Substitutions in a minibinder designed against a TonB C-terminal domain

The target is a TonB C-terminal domain-containing protein from Gammaproteobacteria, and the sequence used may be a single domain of it.

Target sequence: MAQVKQSRKKRDRYMATLLARIESKKHYPAAARRGNVQGRIGVSFTMACNGAISNLRVNKGHALLSRAAKSAVIAAKPLPKPPKGVKCPKKIRFTMSFRLNE

Starting design, a 92-residue minibinder: SEAARERELDRRSNEFMDAAAERLLDRLGQKKFKRIFDAAEEVFAAIMAGRSPREPLREALAEEGLEGDPRVRRIMRSLAREVRRFRRALAQ

The two are predicted to dock like this:
Amino acid sequence: MAQVKQSRKKRDRYMATLLARIESKKHYPAAARRGNVQGRIGVSFTMACNGAISNLRVNKGHALLSRAAKSAVIAAKPLPKPPKGVKCPKKIRFTMSFRLNE
Amino acid sequence: SEAARERELDRRSNEFMDAAAERLLDRLGQKKFKRIFDAAEEVFAAIMAGRSPREPLREALAEEGLEGDPRVRRIMRSLAREVRRFRRALAQ
């Protein structure tokens, strides 16, 4: 039980670090901002044990935002290697939001 | 490295497509821009893959009810020429 809880906690910390790194590379395209384009883009890829990414896919949404979401992942490479206890290879899925807050 | 090359290709492609998006917004206005940028991405993807953009462009414009708009068609044909030049420049 304690070993399973520690593995889950370590996985959750790694996932938060991973997603924060990708989010830090997100860039809202100027034309999307000027054109009032907003939305959420689903992102998935497979992460290898060495941090390599394969099968990067973005859901079809507004193409300008889909391009930006894919670019954020590409710009975040190389990803930090998963620590011991985090399963790899692993399929990663998340949603990237593009909102105009003004 | 492969990652570095991928990042560089992606950076140049985004610079190109961001500039193209700005021009489309300027020439077509916000409403048509929102409706046609999926078509612009289809044109880019087809040409970068070495395929004709003609059919994907027609389909994308038809979906938006813009296939009969001669100004949109001229602008998108001009974009296709620009993408071909961009692709050639990458090969050098």

The site combines helical residues of the target (Ala30, Ala31, Arg34, Gly35, Ala63, Leu64, Arg67, Ser71, Ile74 and Ala75) with loop residues including Asn36, Val37, His62 and Lys77. The binder meets it with its first and second helices. Every structure and every effect on binding described here is computed, not measured. Each trial makes one substitution in the binder and compares the result with the incumbent, the best design so far, which at first is the starting design.

Trial 1 is p.Ala21Ser, in the first helix, where the alanine rests against target Leu64. The substitution is predicted to be deleterious. Serine only grazes target Ala31 and Leu64, and its hydroxyl is probably a poor match for these nonpolar neighbours.

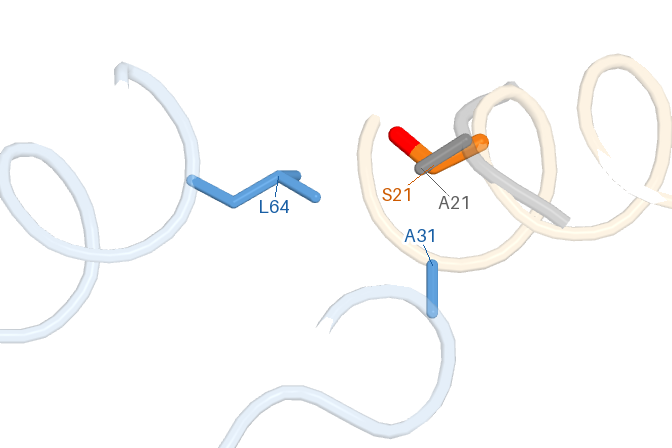
Close-up of p.Ala21Ser near target Ala31 and Leu64, with the old side chain in gray, the new one in orange and target residues in blue. Only one of the repeated predictions is pictured each time, with dashes for its possible hydrogen bonds; the text counts only contacts that most of the models share.

Trial 2, p.Asn14Gln, lengthens a first-helix side chain that hydrogen-bonds to target Arg67 and Ser71 and lies against Arg67. It is predicted to be neutral, so the incumbent stays. Glutamine keeps the packing and the bond to Ser71 but not the bond to Arg67, which suggests that a polar residue here can give up that bond at little net cost.

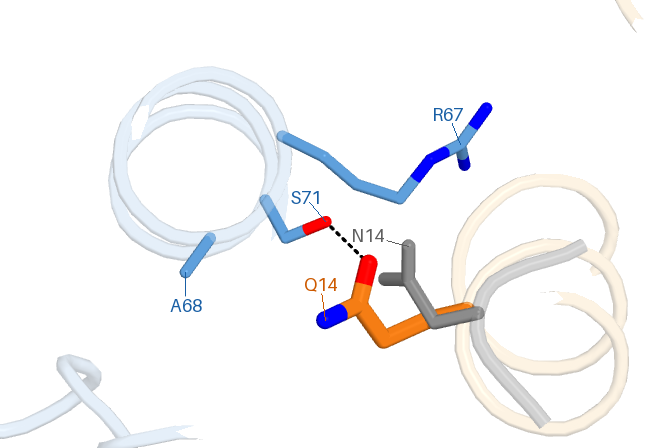
The p.Asn14Gln substitution with target Arg67, Ala68 and Ser71.

Trial 3 turns to the second helix with p.Phe37Glu. The phenylalanine ring lies across target His62, Ala63 and Leu64. This change is predicted to be severely damaging, and the variant has no reliable bound pose. A carboxylate presumably cannot replace the broad ring on this largely nonpolar patch, and would be costly to shield from water.

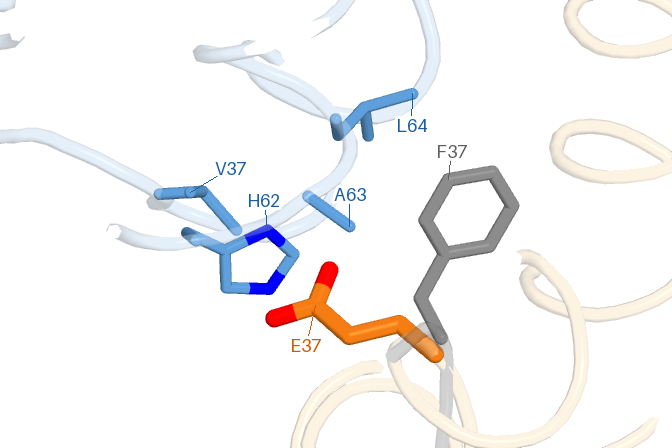
The p.Phe37Glu variant laid onto the incumbent's pose, with target Val37, His62, Ala63 and Leu64.

In trial 4, p.Met17Trp replaces a first-helix methionine that leans on target Arg67. Binding is predicted to weaken greatly. Tryptophan still meets Arg67, but binder Asn14 no longer packs against that arginine. The rigid indole may crowd a space that flexible methionine shares easily, although so modest a change in contacts does not fully explain the size of the effect.

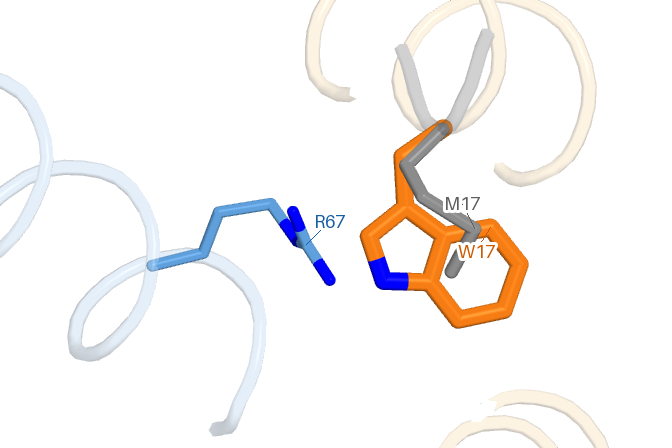
The p.Met17Trp substitution beside target Arg67.

Trial 5 tests p.Glu41Gly in the second helix, where the glutamate touches target Ala63 and forms a salt bridge with target Arg67. The result is predicted to be strongly deleterious. Glycine makes no lasting contact with the target, and farther away binder Arg7 loses its packing on target Ile74. Removal of the charge pair is a likely cause, but glycine also tends to destabilize helices, and the trial cannot separate these effects.

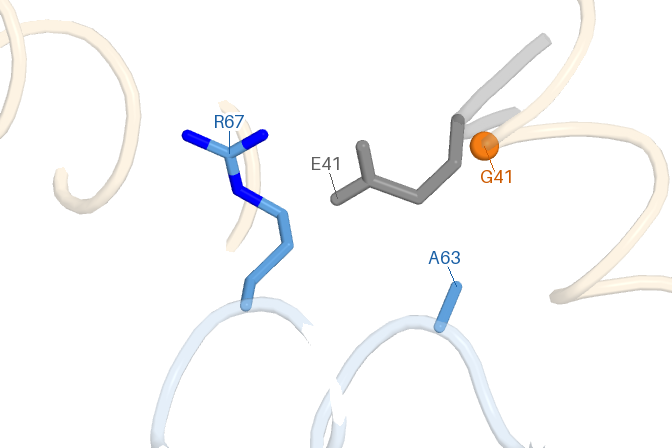
The p.Glu41Gly substitution with target Ala63 and Arg67.

Trial 6 is p.Asp26Leu, at a first-helix aspartate that forms a salt bridge with target Arg34. It is predicted to weaken binding. Leucine only brushes the arginine, and such slight nonpolar contact apparently does not make up for the lost charge pair.

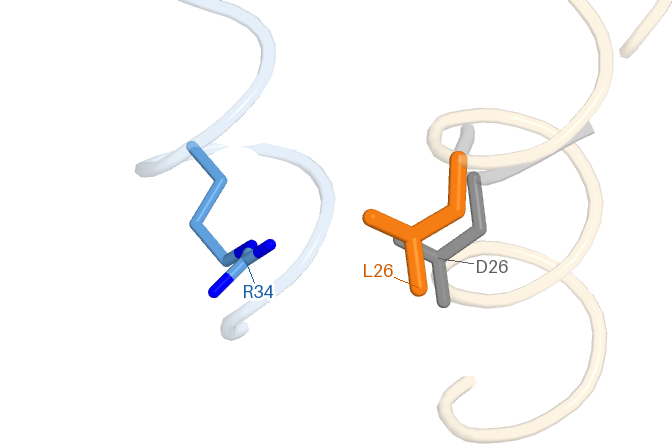
The p.Asp26Leu substitution beside target Arg34.

Trial 7, p.Lys34Met, alters a second-helix lysine that hydrogen-bonds to the backbone of target Asn36 and lies along Asn36 and Val37. The substitution is predicted to be highly damaging, with no dependable placement of the binder on the target. Methionine offers a similar long chain but lacks the charged amino group, so polar anchoring to this target loop is probably what is missed.

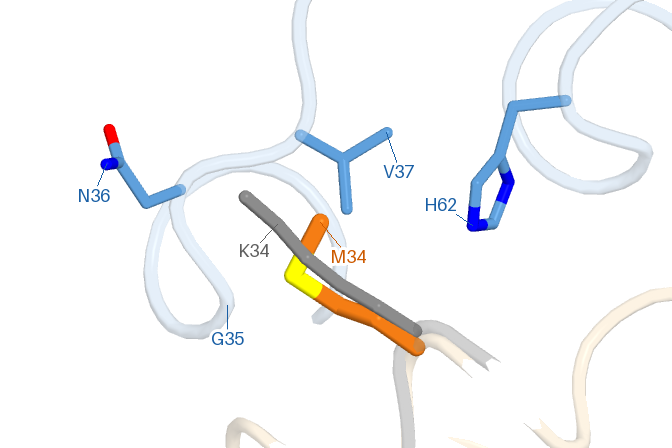
The p.Lys34Met variant superimposed on the incumbent's pose, with target Gly35, Asn36, Val37 and His62.

Trial 8 introduces p.Leu25Ser in the first helix, where leucine sits against target Arg34 and Gly35. A large loss of binding is predicted, and no well-defined complex emerges. Glycine leaves the target backbone exposed for a nonpolar side chain to cover, and serine is probably too short and too polar to do so.

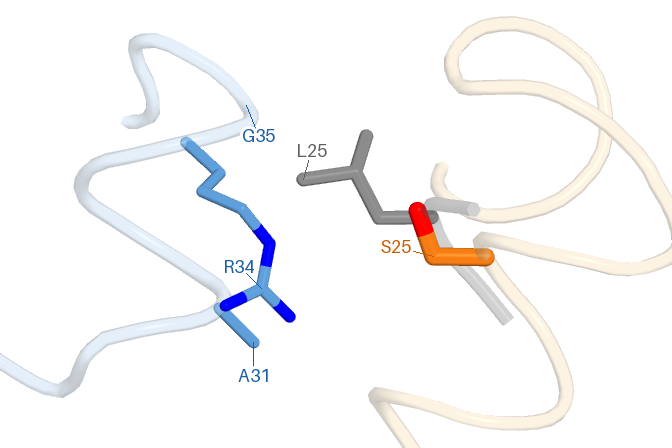
The p.Leu25Ser substitution with target Ala31, Arg34 and Gly35.

Trial 9, p.Leu25Asn, replaces the same leucine over target Arg34 and Gly35 with a residue closer to it in size. This is predicted to be strongly deleterious, and the bound pose is again uncertain. Asparagine is branched like leucine but ends in a polar amide, which suggests that approximate shape is not enough without hydrophobic character.

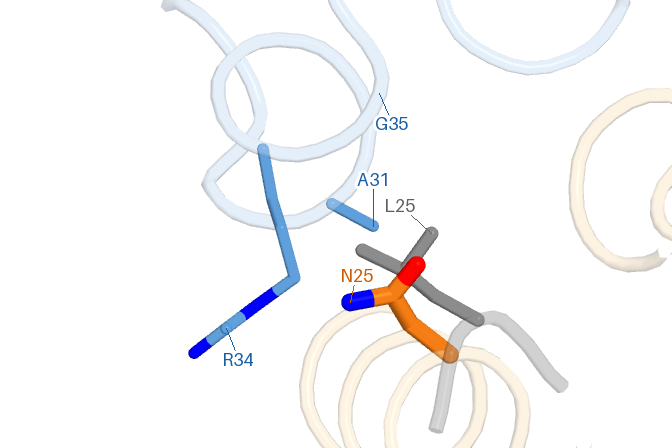
The p.Leu25Asn substitution near target Ala31, Arg34 and Gly35.

Trial 10 is p.Phe33Leu, at a second-helix ring that contacts target Ala31 and Leu64. It is predicted to weaken binding sharply, leaving no trustworthy pose. Leucine is hydrophobic but smaller, and it may leave a gap at the interface or between the binder's own helices.

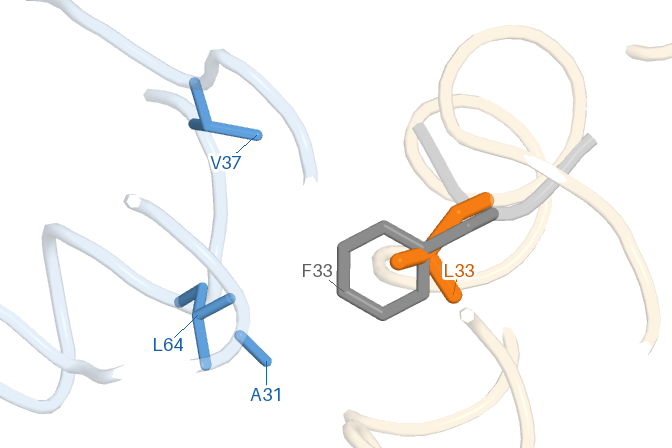
The p.Phe33Leu variant laid onto the incumbent's pose, with target Ala31, Val37 and Leu64.

Trial 11, p.Ala21Leu, enlarges the alanine that rests on target Leu64. The change is predicted to be damaging. Leucine still packs on Leu64, and binder Asp18 gains a salt bridge with target Arg67. However, binder Asn14 and Met17 lose their packing on Arg67, and binder Lys34 loses its bond to the backbone of target Asn36. The extra bulk seems to shift the interface. Taken with the serine result, this suggests that position 21 should be both small and nonpolar.

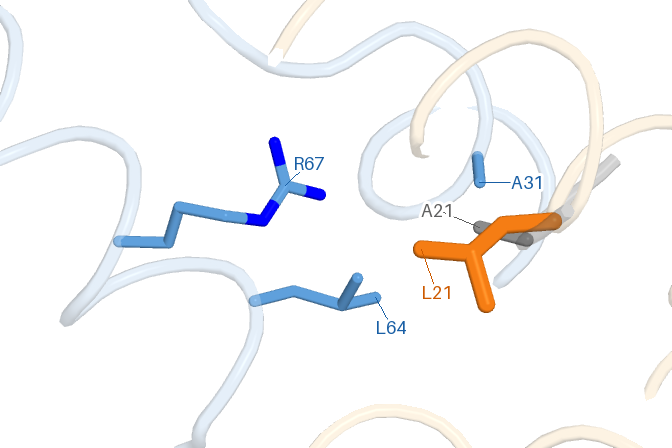
The p.Ala21Leu substitution with target Ala31, Leu64 and Arg67.

Trial 12 applies p.Leu25Trp to the leucine that covers target Arg34 and Gly35. It is predicted to be severely deleterious, and the variant cannot be placed with confidence. Tryptophan is hydrophobic but probably too large. The serine, asparagine and tryptophan results together point to a need for a medium-sized nonpolar side chain.

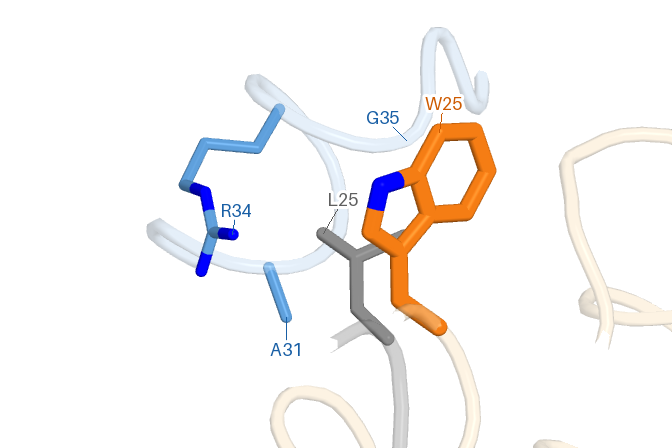
The p.Leu25Trp variant superimposed on the incumbent's pose, with target Ala31, Arg34 and Gly35.

Trial 13, p.Glu6Asp, shortens a glutamate early in the first helix that touches target Ile74 and forms a salt bridge with target Lys77. The substitution is predicted to be tolerated, with essentially no change, and is not carried forward. Aspartate keeps the salt bridge but loses the contact with Ile74, so that packing appears dispensable.

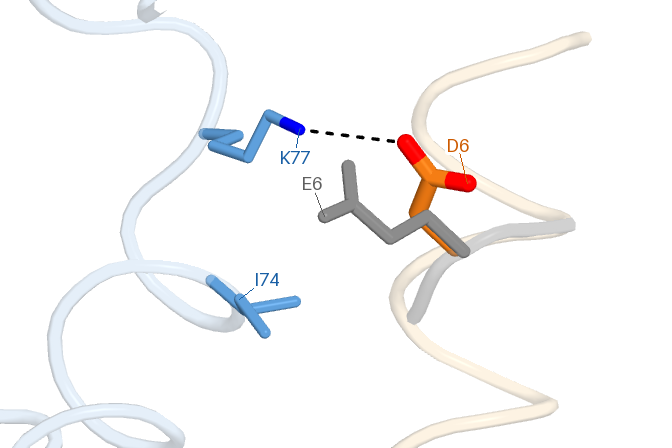
The p.Glu6Asp substitution with target Ile74 and Lys77.

Trial 14 is p.Glu6Ile, at the same glutamate beside target Ile74 and Lys77. Binding is predicted to weaken drastically, and no convincing pose is found. Isoleucine cannot pair with the lysine, whereas aspartate can, so the negative charge is probably the essential feature here.

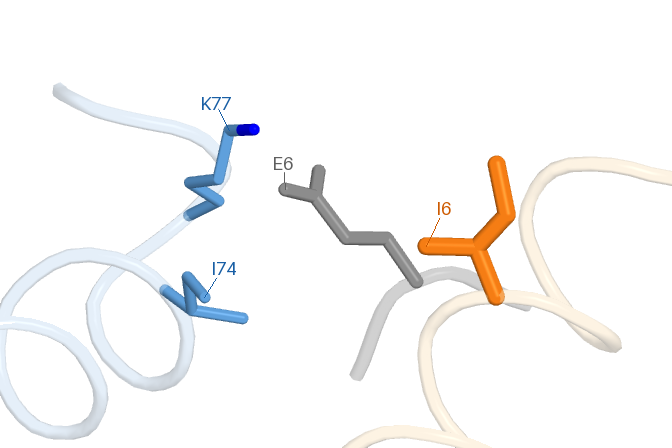
The p.Glu6Ile variant laid onto the incumbent's pose, with target Ile74 and Lys77.

Trial 15, p.Phe37Tyr, adds a hydroxyl to the ring that lies across target His62, Ala63 and Leu64. It is predicted to be beneficial, and the variant becomes the incumbent. Tyrosine covers the same residues. Elsewhere, binder Glu6 gains packing on target Lys77, while binder Glu22 loses its hydrogen bond to the backbone of target Ala31. Unlike glutamate, tyrosine preserves the aromatic face that this patch seems to need. Its hydroxyl forms no new bond to the target, however, and the contacts do not explain the gain.

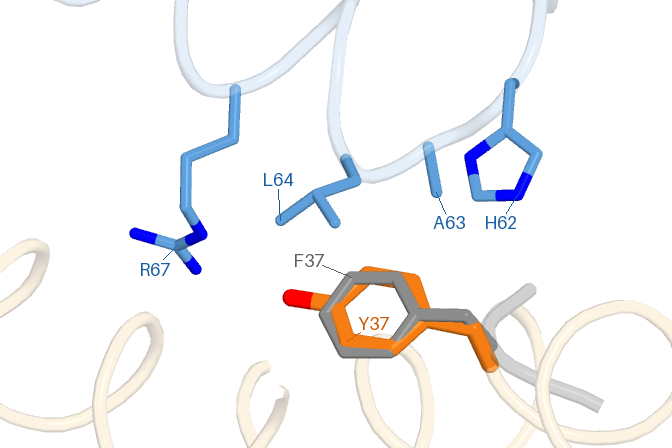
The p.Phe37Tyr substitution with target His62, Ala63, Leu64 and Arg67.

Trial 16 makes p.Asn14Thr in the design carrying Tyr37, replacing the asparagine that hydrogen-bonds to target Arg67 and Ser71 and packs on Arg67. The substitution is predicted to be advantageous and is kept. Threonine retains all of these interactions. Binder Asp38 bonds to the backbone of target Ala63, as it does in the starting design, while binder Glu6 loses its packing on target Lys77 and binder Phe44 its packing on Arg67. Compact threonine may hold its hydrogen-bonding group in place more readily than asparagine or glutamine, though the contacts alone do not establish this.

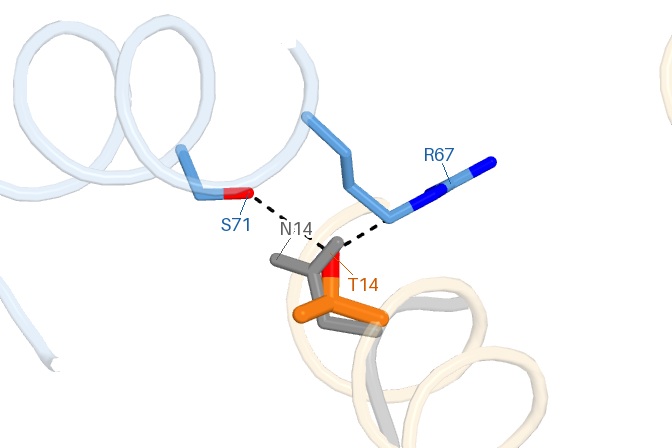
The p.Asn14Thr substitution with target Arg67 and Ser71.

The best design overall carries p.Phe37Tyr and p.Asn14Thr. It is predicted to bind much more strongly than the starting design, and its interface is modelled with confidence.

Final design: SEAARERELDRRSTEFMDAAAERLLDRLGQKKFKRIYDAAEEVFAAIMAGRSPREPLREALAEEGLEGDPRVRRIMRSLAREVRRFRRALAQ

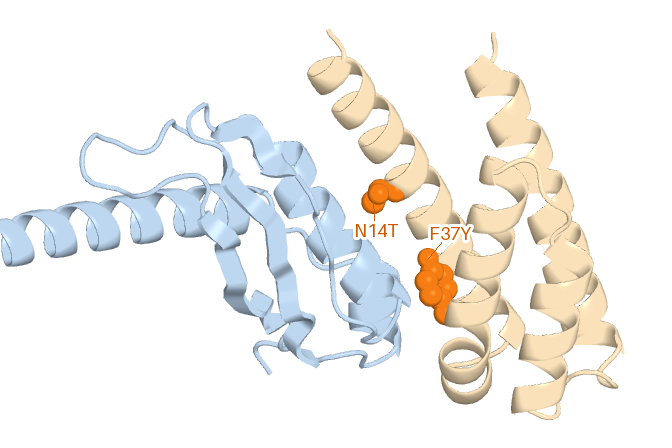
The whole final complex, with the target in pale blue, the binder in pale orange and the side chains that differ from the start as orange spheres.

Against this target, the predictions favor acidic binder residues opposite the site's basic ones: glutamate or aspartate at position 6 for target Lys77, Asp26 for target Arg34 and Glu41 for target Arg67. They also favor polar contacts from binder Lys34 to the backbone of the target loop around Asn36, and from binder position 14, best filled by threonine among the residues tried, to target Arg67 and Ser71. Binder Arg7, Asp10, Glu22, Gln30 and Asp38 also line the final interface but are untested.

For packing, the predictions favor closely fitted side chains on the binder: an aromatic ring at position 37, preferably tyrosine, over target His62, Ala63 and Leu64; Leu25 over target Ala31, Arg34 and Gly35; small Ala21 against target Leu64; and flexible Met17 along target Arg67. Binder Phe33 is also worth keeping, although it makes no steady target contact in the final model. The changes to avoid are removing the charges at binder positions 6, 26, 34 and 41, placing small polar or charged side chains at 21, 25 or 37, shrinking Phe33, and adding bulk at 17, 21 or 25.